# Changing a minibinder against a DUF3081 protein

The target is a DUF3081 domain-containing protein from Thalassotalea.

Target sequence: MENLIDNKLALTAFERITRLGEKTDTGYQFQGVSAWQDYDGYTCFLGYNDVTMTLMFHGKYDIEYSTSDSLKQFMKKINLICAD

Starting binder sequence: NVSKAERERLYGEIEDLMDLIFEKDPSISEDVRNQLYSAHGALKRLKSIPRKDYESLLAAVRRMRSDLEAGLVEPFTVAIFLRAAILGVLDAQ

The two are predicted to dock like this:
């Protein structure tokens, strides 16, 4: 499962959401996916329903999710956002 | 709030980091480049930057540059995180 989550893909989604999305109180939202960062600028986040992906500067990441279906739907949304 | 001289130092160090990013990875797309340049331009147009935001961003820029020079981080990652850090300052205003 972790081998299917490409850090570069997630970073690309983050850039697109913050470029194409609408600004929200905490960050940006595009096609239902939220993107935001910690105030200090070292950590970026993607959110969709119950899934939160944490992107760290040195290439590590963490994903919190409730079910495998939630994760699959999240990955589908990320791929869709990056498919242009 | 920080002085004009301090802001100009920050802007210059960001420009130097952007130059290094794109020198190390010329394949970074025009969209990513233009968004980073746009964020930098918006930062330069701010009338003032709180000292806490200035110090935090400058420290991040220097750390990103050091890691990039050392080959400890991909140029693409630095481009995305640098823009995110700049947006964080812009969004706080």
């Amino acid at each position: 499962m972790e081998n299917l989550i490409d850090n570069k893909l997630a970073l690309t989604a983050f850039e697109r959401i913050t470029r194409l999305g609408e600004k929200t109180d905490t960050g940006y939202q595009f096609q239902g996916v939220s993107a935001w960062q910690d105030y200090d600028g070292y950590t970026c986040f993607l959110g969709y329903n119950d899934v939160t992906m944490t992107l760290m500067f040195h290439g590590k990441y963490d994903i919190e999710y409730s079910t495998s279906d939630s994760l699959k739907q999240f990955m589908k949304k990320i791929n869709l956002i990056c498919a242009d | 709030n920080v002085s004009k001289a301090e802001r100009e130092r920050l802007y210059g160090e960001i420009e130097d980091l952007m130059d290094l990013i794109f020198e190390k990875d010329p394949s970074i797309s025009e969209d990513v480049r233009n968004q980073l340049y746009s964020a930098h331009g918006a930062l330069k147009r701010l009338k003032s930057i709180p000292r806490k935001d200035y110090e935090s961003l400058l420290a991040a820029v220097r750390r990103m540059r050091s890691d990039l020079e050392a080959g400890l981080v991909e140029p693409f990652t630095v481009a995305i995180f640098l823009r995110a850090a700049i947006l964080g300052v812009l969004d706080a205003q």

All structures and binding effects described here are predicted by computation rather than measured in a laboratory.

## Design 1: F to V at position 81

Problem: F81, in the binder's fourth helix, nestles among target L11, Y42, T43, C44, L55, M56 and F57. What happens with valine there?

Solution: Predicted affinity is far lower than for the starting design, which stays the best so far. V81 reaches only target F57. Valine is hydrophobic too, but probably too small to fill the ring's space.

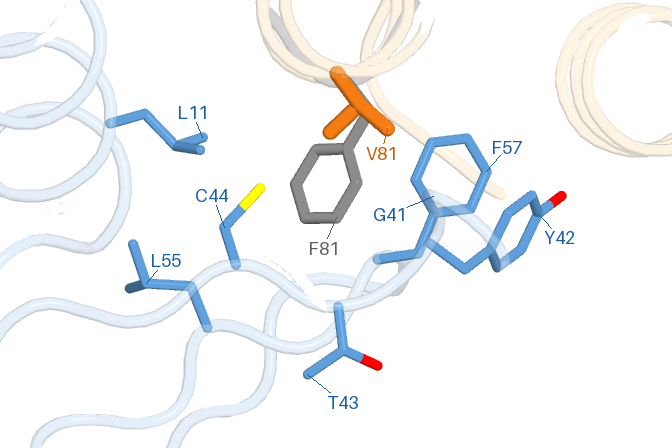
F to V at position 81, near target L11, Y42 and F57, with the old side chain gray, the new one orange and target residues blue. Each close-up shows one of several predicted models, with close polar atoms joined by dashes; the text goes by what most predictions agree on, which may be fewer bonds.

## Design 2: A to V at position 60

Problem: A60, in the binder's third helix, rests against target Y42. How does the larger valine fare?

Solution: The modelled interface improves, and this becomes the best design so far, so V60 is carried forward. The valine only grazes target D40, G41 and Y42, while binder R63 loses its hydrogen bond to Y42. These contacts do not explain the gain.

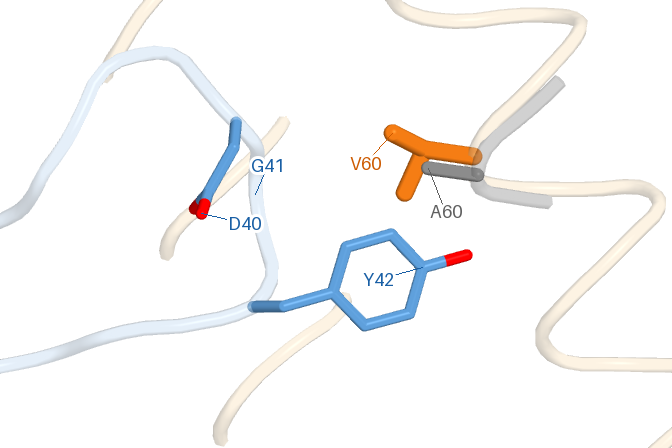
A to V at position 60, with target D40, G41 and Y42.

## Design 3: T to H at position 77

Problem: The binder's T77, in the fourth helix, touches target L11 and F57. What does histidine do here?

Solution: It is expected to reduce affinity relative to the best design so far, so threonine stays. H77 keeps L11 but loses F57. The compact threonine may fit between these hydrophobic residues more easily than a polar ring.

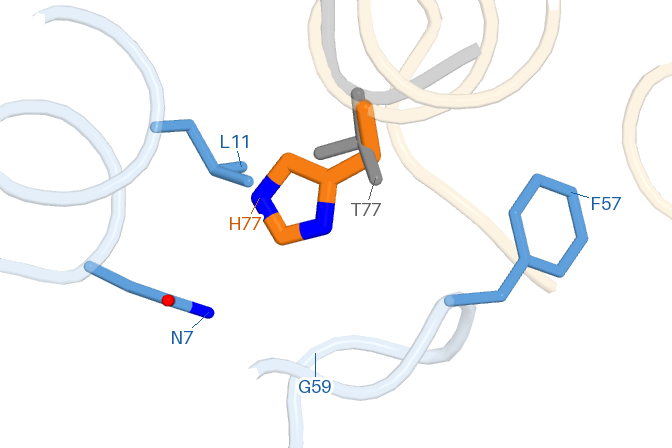
T to H at position 77, with target N7, L11 and F57.

## Design 4: F to L at position 81

Problem: Binder F81 spans a patch that includes target L11, Y42, C44 and F57. How does leucine compare?

Solution: This design is predicted to bind far more weakly and is dropped. L81 touches just C44 and F57, and binder A84 loses its backbone hydrogen bond to target Q37. Although larger than valine, leucine apparently still lacks the ring's reach and flat shape.

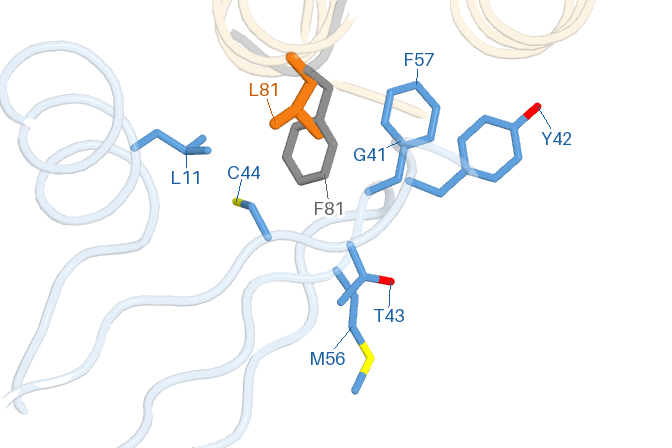
F to L at position 81, with target L11, Y42, C44 and F57.

## Design 5: F to H at position 76

Problem: F76, in the binder's fourth helix, lies against target K8 and L11. What follows from a smaller, more polar ring?

Solution: The result is a poorer predicted binder, so phenylalanine remains. H76 touches K8 but not L11, and a new salt bridge from binder D31 to target R19 does not compensate. The lost hydrophobic contact is the likely cost.

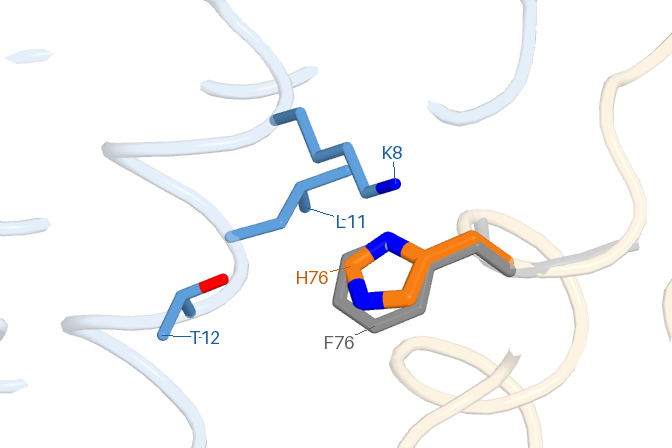
F to H at position 76, with target K8, L11 and T12.

## Design 6: F to E at position 76

Problem: Binder F76 contacts both the positively charged K8 and the nonpolar L11 of the target. How does negatively charged glutamate fare?

Solution: Predicted affinity is lower, and the change is discarded. E76 forms a salt bridge with K8, as binder D31 does with target R19, but L11 is lost again. Charge pairs must compete with water, so they may repay less than covering a leucine does.

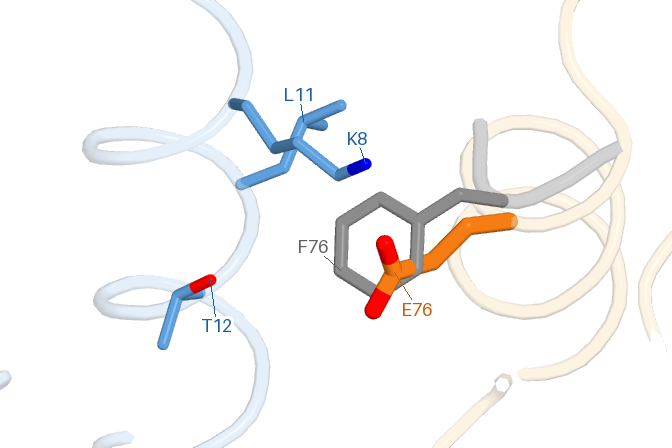
F to E at position 76, with target K8, L11 and T12.

## Design 7: V to I at position 78

Problem: V78, in the binder's fourth helix, leans on target F57. Isoleucine adds a single carbon; what is the effect?

Solution: The modelled interface deteriorates sharply, so valine stays. I78 still meets F57, and binder V73 gains contact with target H58. The contacts leave the drop unexplained, though the extra bulk might crowd a tight site.

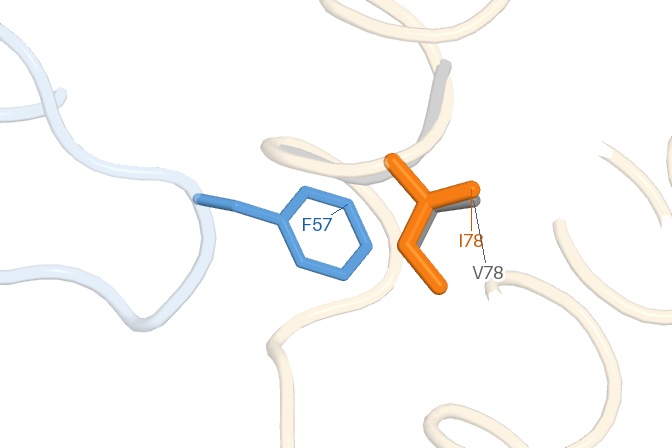
V to I at position 78, with target F57.

## Design 8: L to K at position 72

Problem: L72, in a binder loop, only brushes target H58. What happens with lysine?

Solution: Predicted affinity is about the same, and the best design so far stands. K72 brushes H58 just as lightly, while binder D67 loses some contact with that histidine. Position 72 seems peripheral enough to tolerate a charge.

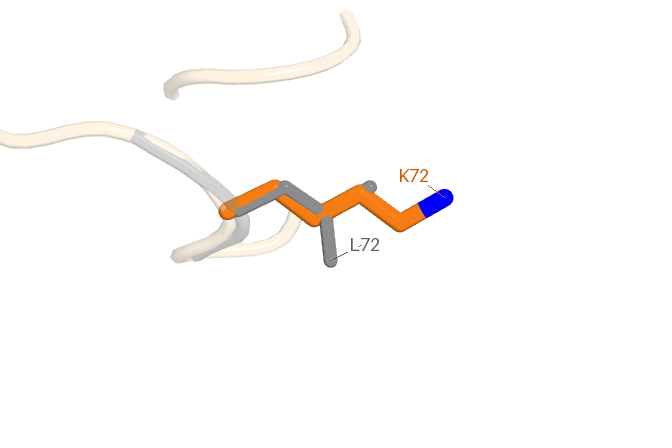
L to K at position 72, with no target residue close enough to be drawn.

## Design 9: F to V at position 81

Problem: Binder F81 still sits among target L11, Y42, F57 and their neighbours. What does valine do now that the binder carries V60?

Solution: Again the design is predicted to bind far more weakly, and phenylalanine is kept. V81 touches F57 alone, suggesting that the need for a large side chain holds with either residue at position 60.

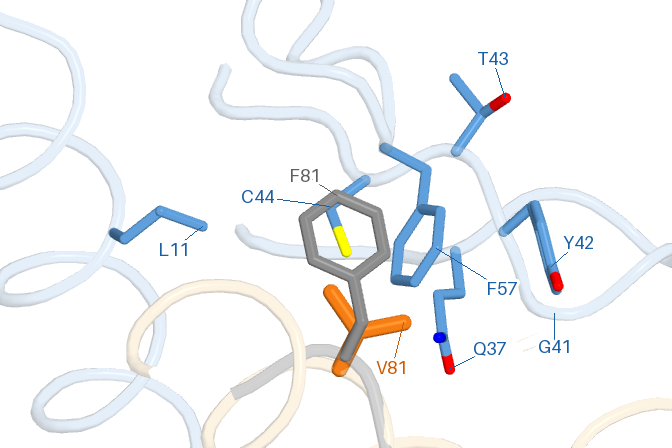
F to V at position 81, with target L11, Y42, C44 and F57.

## Design 10: L to R at position 87

Problem: L87, in the binder's fourth helix, lightly touches target T18, Y28 and Q37. How does arginine compare?

Solution: Arginine is expected to reduce affinity and is not adopted. R87 skims only Y28 and Q37. Binder A84 loses target F14, and binder D91 loses its packing with target K23 and its hydrogen bond to Y28. Binder D31 gains a salt bridge to target R19, and binder V32 meets target E15. A polar residue here may unsettle this end of the helix.

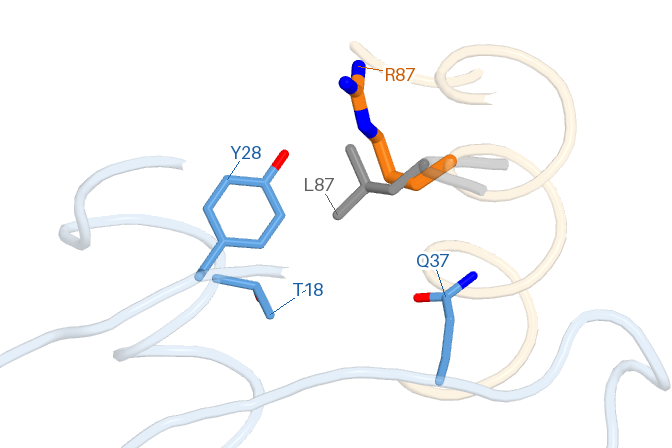
L to R at position 87, with target T18, Y28 and Q37.

## Design 11: R to E at position 63

Problem: R63, in the binder's third helix, lies along target Y42. What does reversing its charge do?

Solution: This makes a poorer predicted binder, so arginine stays. E63 keeps the contact and even adds a hydrogen bond to Y42, so the contacts do not account for the result. Possibly a negative charge is unwelcome by a target loop that also carries D40.

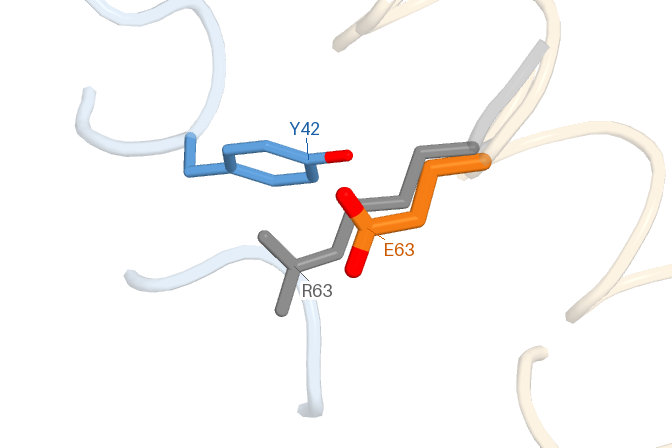
R to E at position 63, with target Y42.

## Design 12: Q to S at position 35

Problem: Q35, in the binder's second helix, rests against target R19. How does the shorter serine fare?

Solution: Predicted affinity is higher, making this the best design so far, and S35 is carried forward with V60. Serine gives up R19 and forms a hydrogen bond with target E15. Its hydroxyl suits a carboxylate partner, and a short side chain has little flexibility to lose on binding, which may explain the gain.

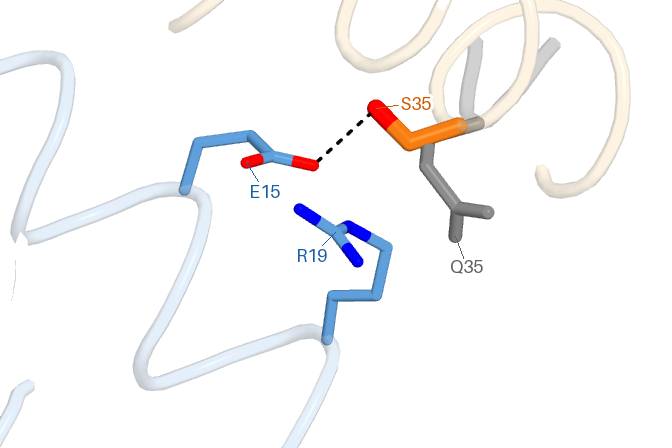
Q to S at position 35, with target E15 and R19.

## Design 13: F to I at position 81

Problem: The ring of binder F81 reaches target L11, Y42, F57 and nearby strand residues such as C44 and L55. What happens with isoleucine?

Solution: The modelled interface deteriorates greatly, and the change is rejected. I81 retains only Y42 and F57. As with valine and leucine, hydrophobicity seems insufficient without the ring's size and shape.

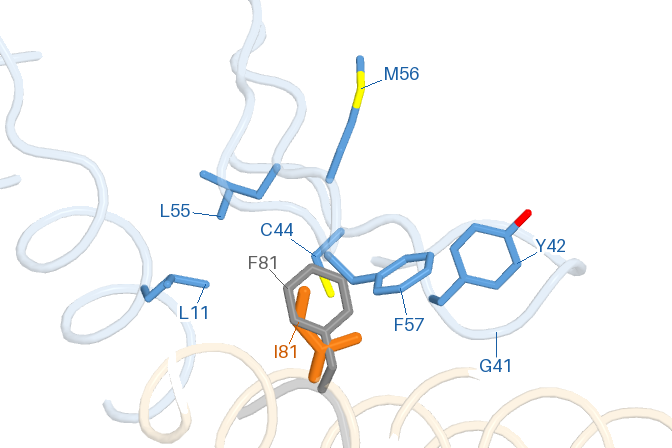
F to I at position 81, with target L11, Y42, C44, L55 and F57.

## Design 14: A to L at position 84

Problem: A84, in the binder's fourth helix, touches target F14 and makes a backbone hydrogen bond to target Q37. What does leucine's added bulk do?

Solution: The design is predicted to bind more weakly, so alanine remains. L84 keeps both interactions and adds target C44, but binder F81 loses target L55. Leucine, one helical turn from F81, may nudge the ring out of place.

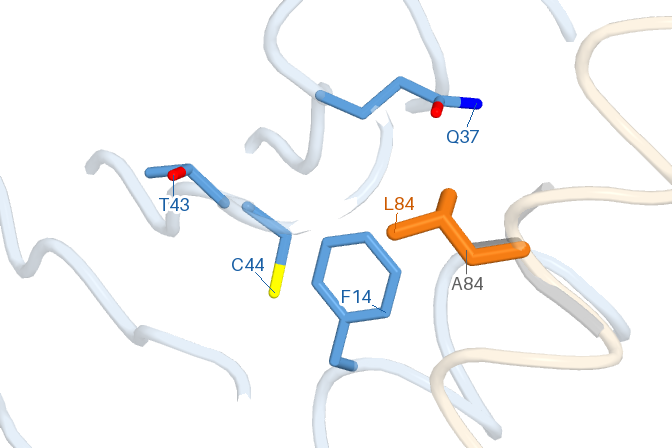
A to L at position 84, with target F14, Q37 and C44.

## Design 15: F to D at position 76

Problem: Binder F76 sits against target K8 and L11. How does aspartate, shorter than glutamate, perform?

Solution: Predicted affinity is lower, and F76 is retained. D76 forms a salt bridge with K8 but leaves L11. Binder D31 and S35 gain contact with target R19, and binder V32 with target E15. Histidine, glutamate and aspartate all lose L11, pointing to a shared cause.

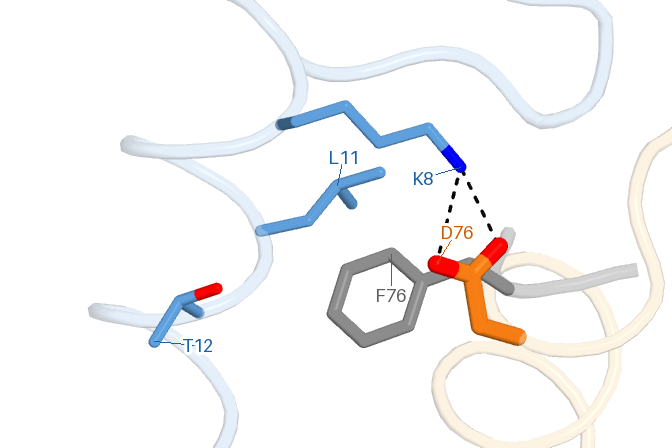
F to D at position 76, with target K8, L11 and T12.

## Design 16: L to Q at position 87

Problem: Binder L87 grazes target T18, Y28 and Q37. What is the effect of glutamine, polar but uncharged?

Solution: The modelled interface deteriorates, so leucine stays. Q87 skims only Y28. Since arginine and glutamine both lose T18 and both lower predicted affinity, a nonpolar side chain may matter here despite its faint contacts.

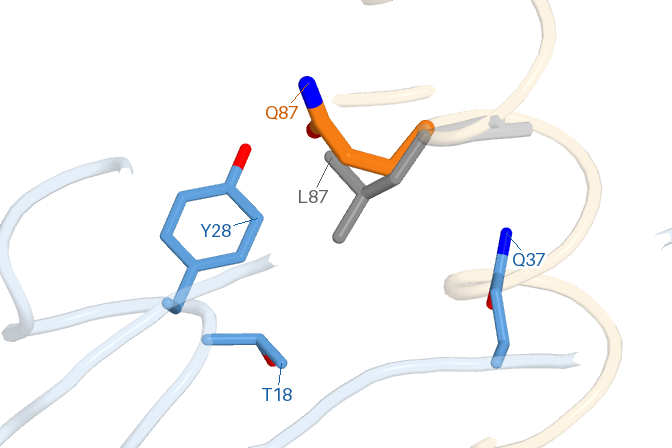
L to Q at position 87, with target T18, Y28 and Q37.

## Design 17: D to N at position 67

Problem: D67, in the binder's third helix, touches target F57 and forms a hydrogen bond with target H58. What happens when asparagine removes the charge?

Solution: The design is predicted to bind about as tightly, and the change is not kept. N67 holds on to F57 but loses the hydrogen bond, which therefore seems to contribute little.

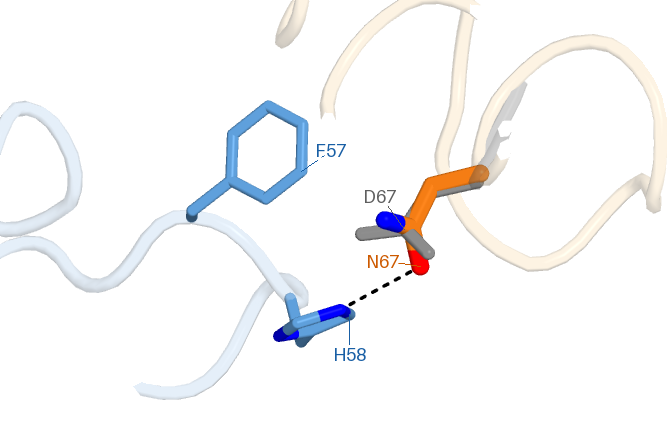
D to N at position 67, with target F57 and H58.

## Design 18: R to L at position 83

Problem: R83, in the binder's fourth helix, forms a hydrogen bond with target T18. How does leucine compare?

Solution: Predicted affinity is essentially unchanged, and arginine stays. L83 trades the bond for contact with target E15, which binder V32 also meets, while binder D31 forms a salt bridge with target R19. Gains and losses may roughly cancel.

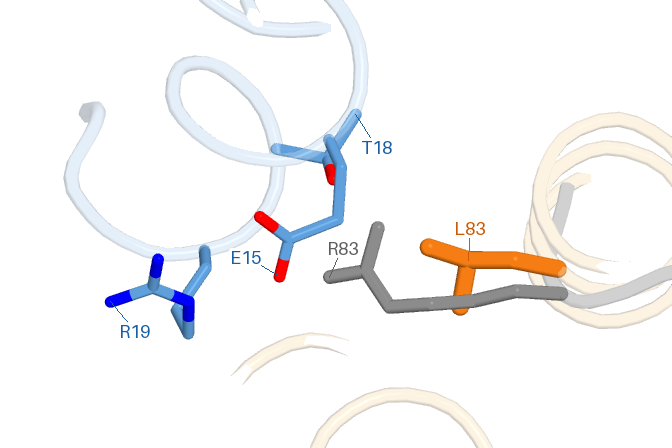
R to L at position 83, with target E15, T18 and R19.

## The best design overall

Design 12 is the best, carrying A to V at position 60 and Q to S at position 35. It is a far better predicted binder than the start, and its interface is modelled with confidence.

Final binder sequence: NVSKAERERLYGEIEDLMDLIFEKDPSISEDVRNSLYSAHGALKRLKSIPRKDYESLLAVVRRMRSDLEAGLVEPFTVAIFLRAAILGVLDAQ

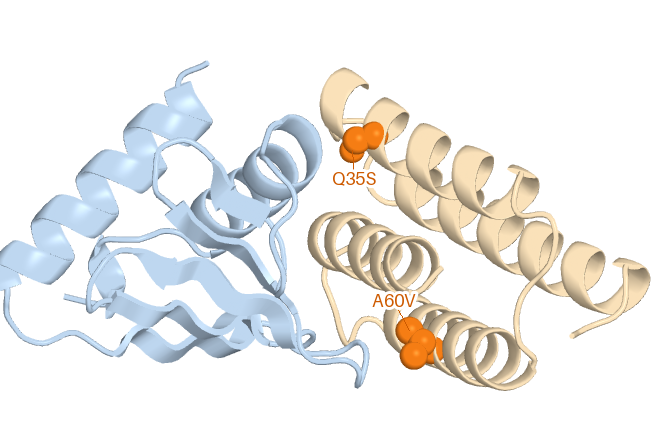
The whole final complex, with the target pale blue, the binder pale orange and the changed side chains at positions 35 and 60 as orange spheres.

## What this target wants from a binder

The predictions favor an interface built on the binder's fourth helix, with phenylalanine at 81 filling the patch around target L11, Y42, C44 and F57. They also favor phenylalanine at 76 against target L11, compact threonine and valine at 77 and 78 against target F57, small alanine at 84 and nonpolar leucine at 87.

Outside that helix, they prefer serine at 35, bonded to target E15, along with valine at 60 and arginine at 63 near target Y42. Binder positions 67, 72 and 83 tolerate the changes tried.

The predictions argue most strongly against shrinking residue 81 or enlarging residue 78. They also disfavor histidine at 77, extra bulk at 84, glutamate at 63 and polar replacements at 76 or 87, even where these bring a new salt bridge or hydrogen bond.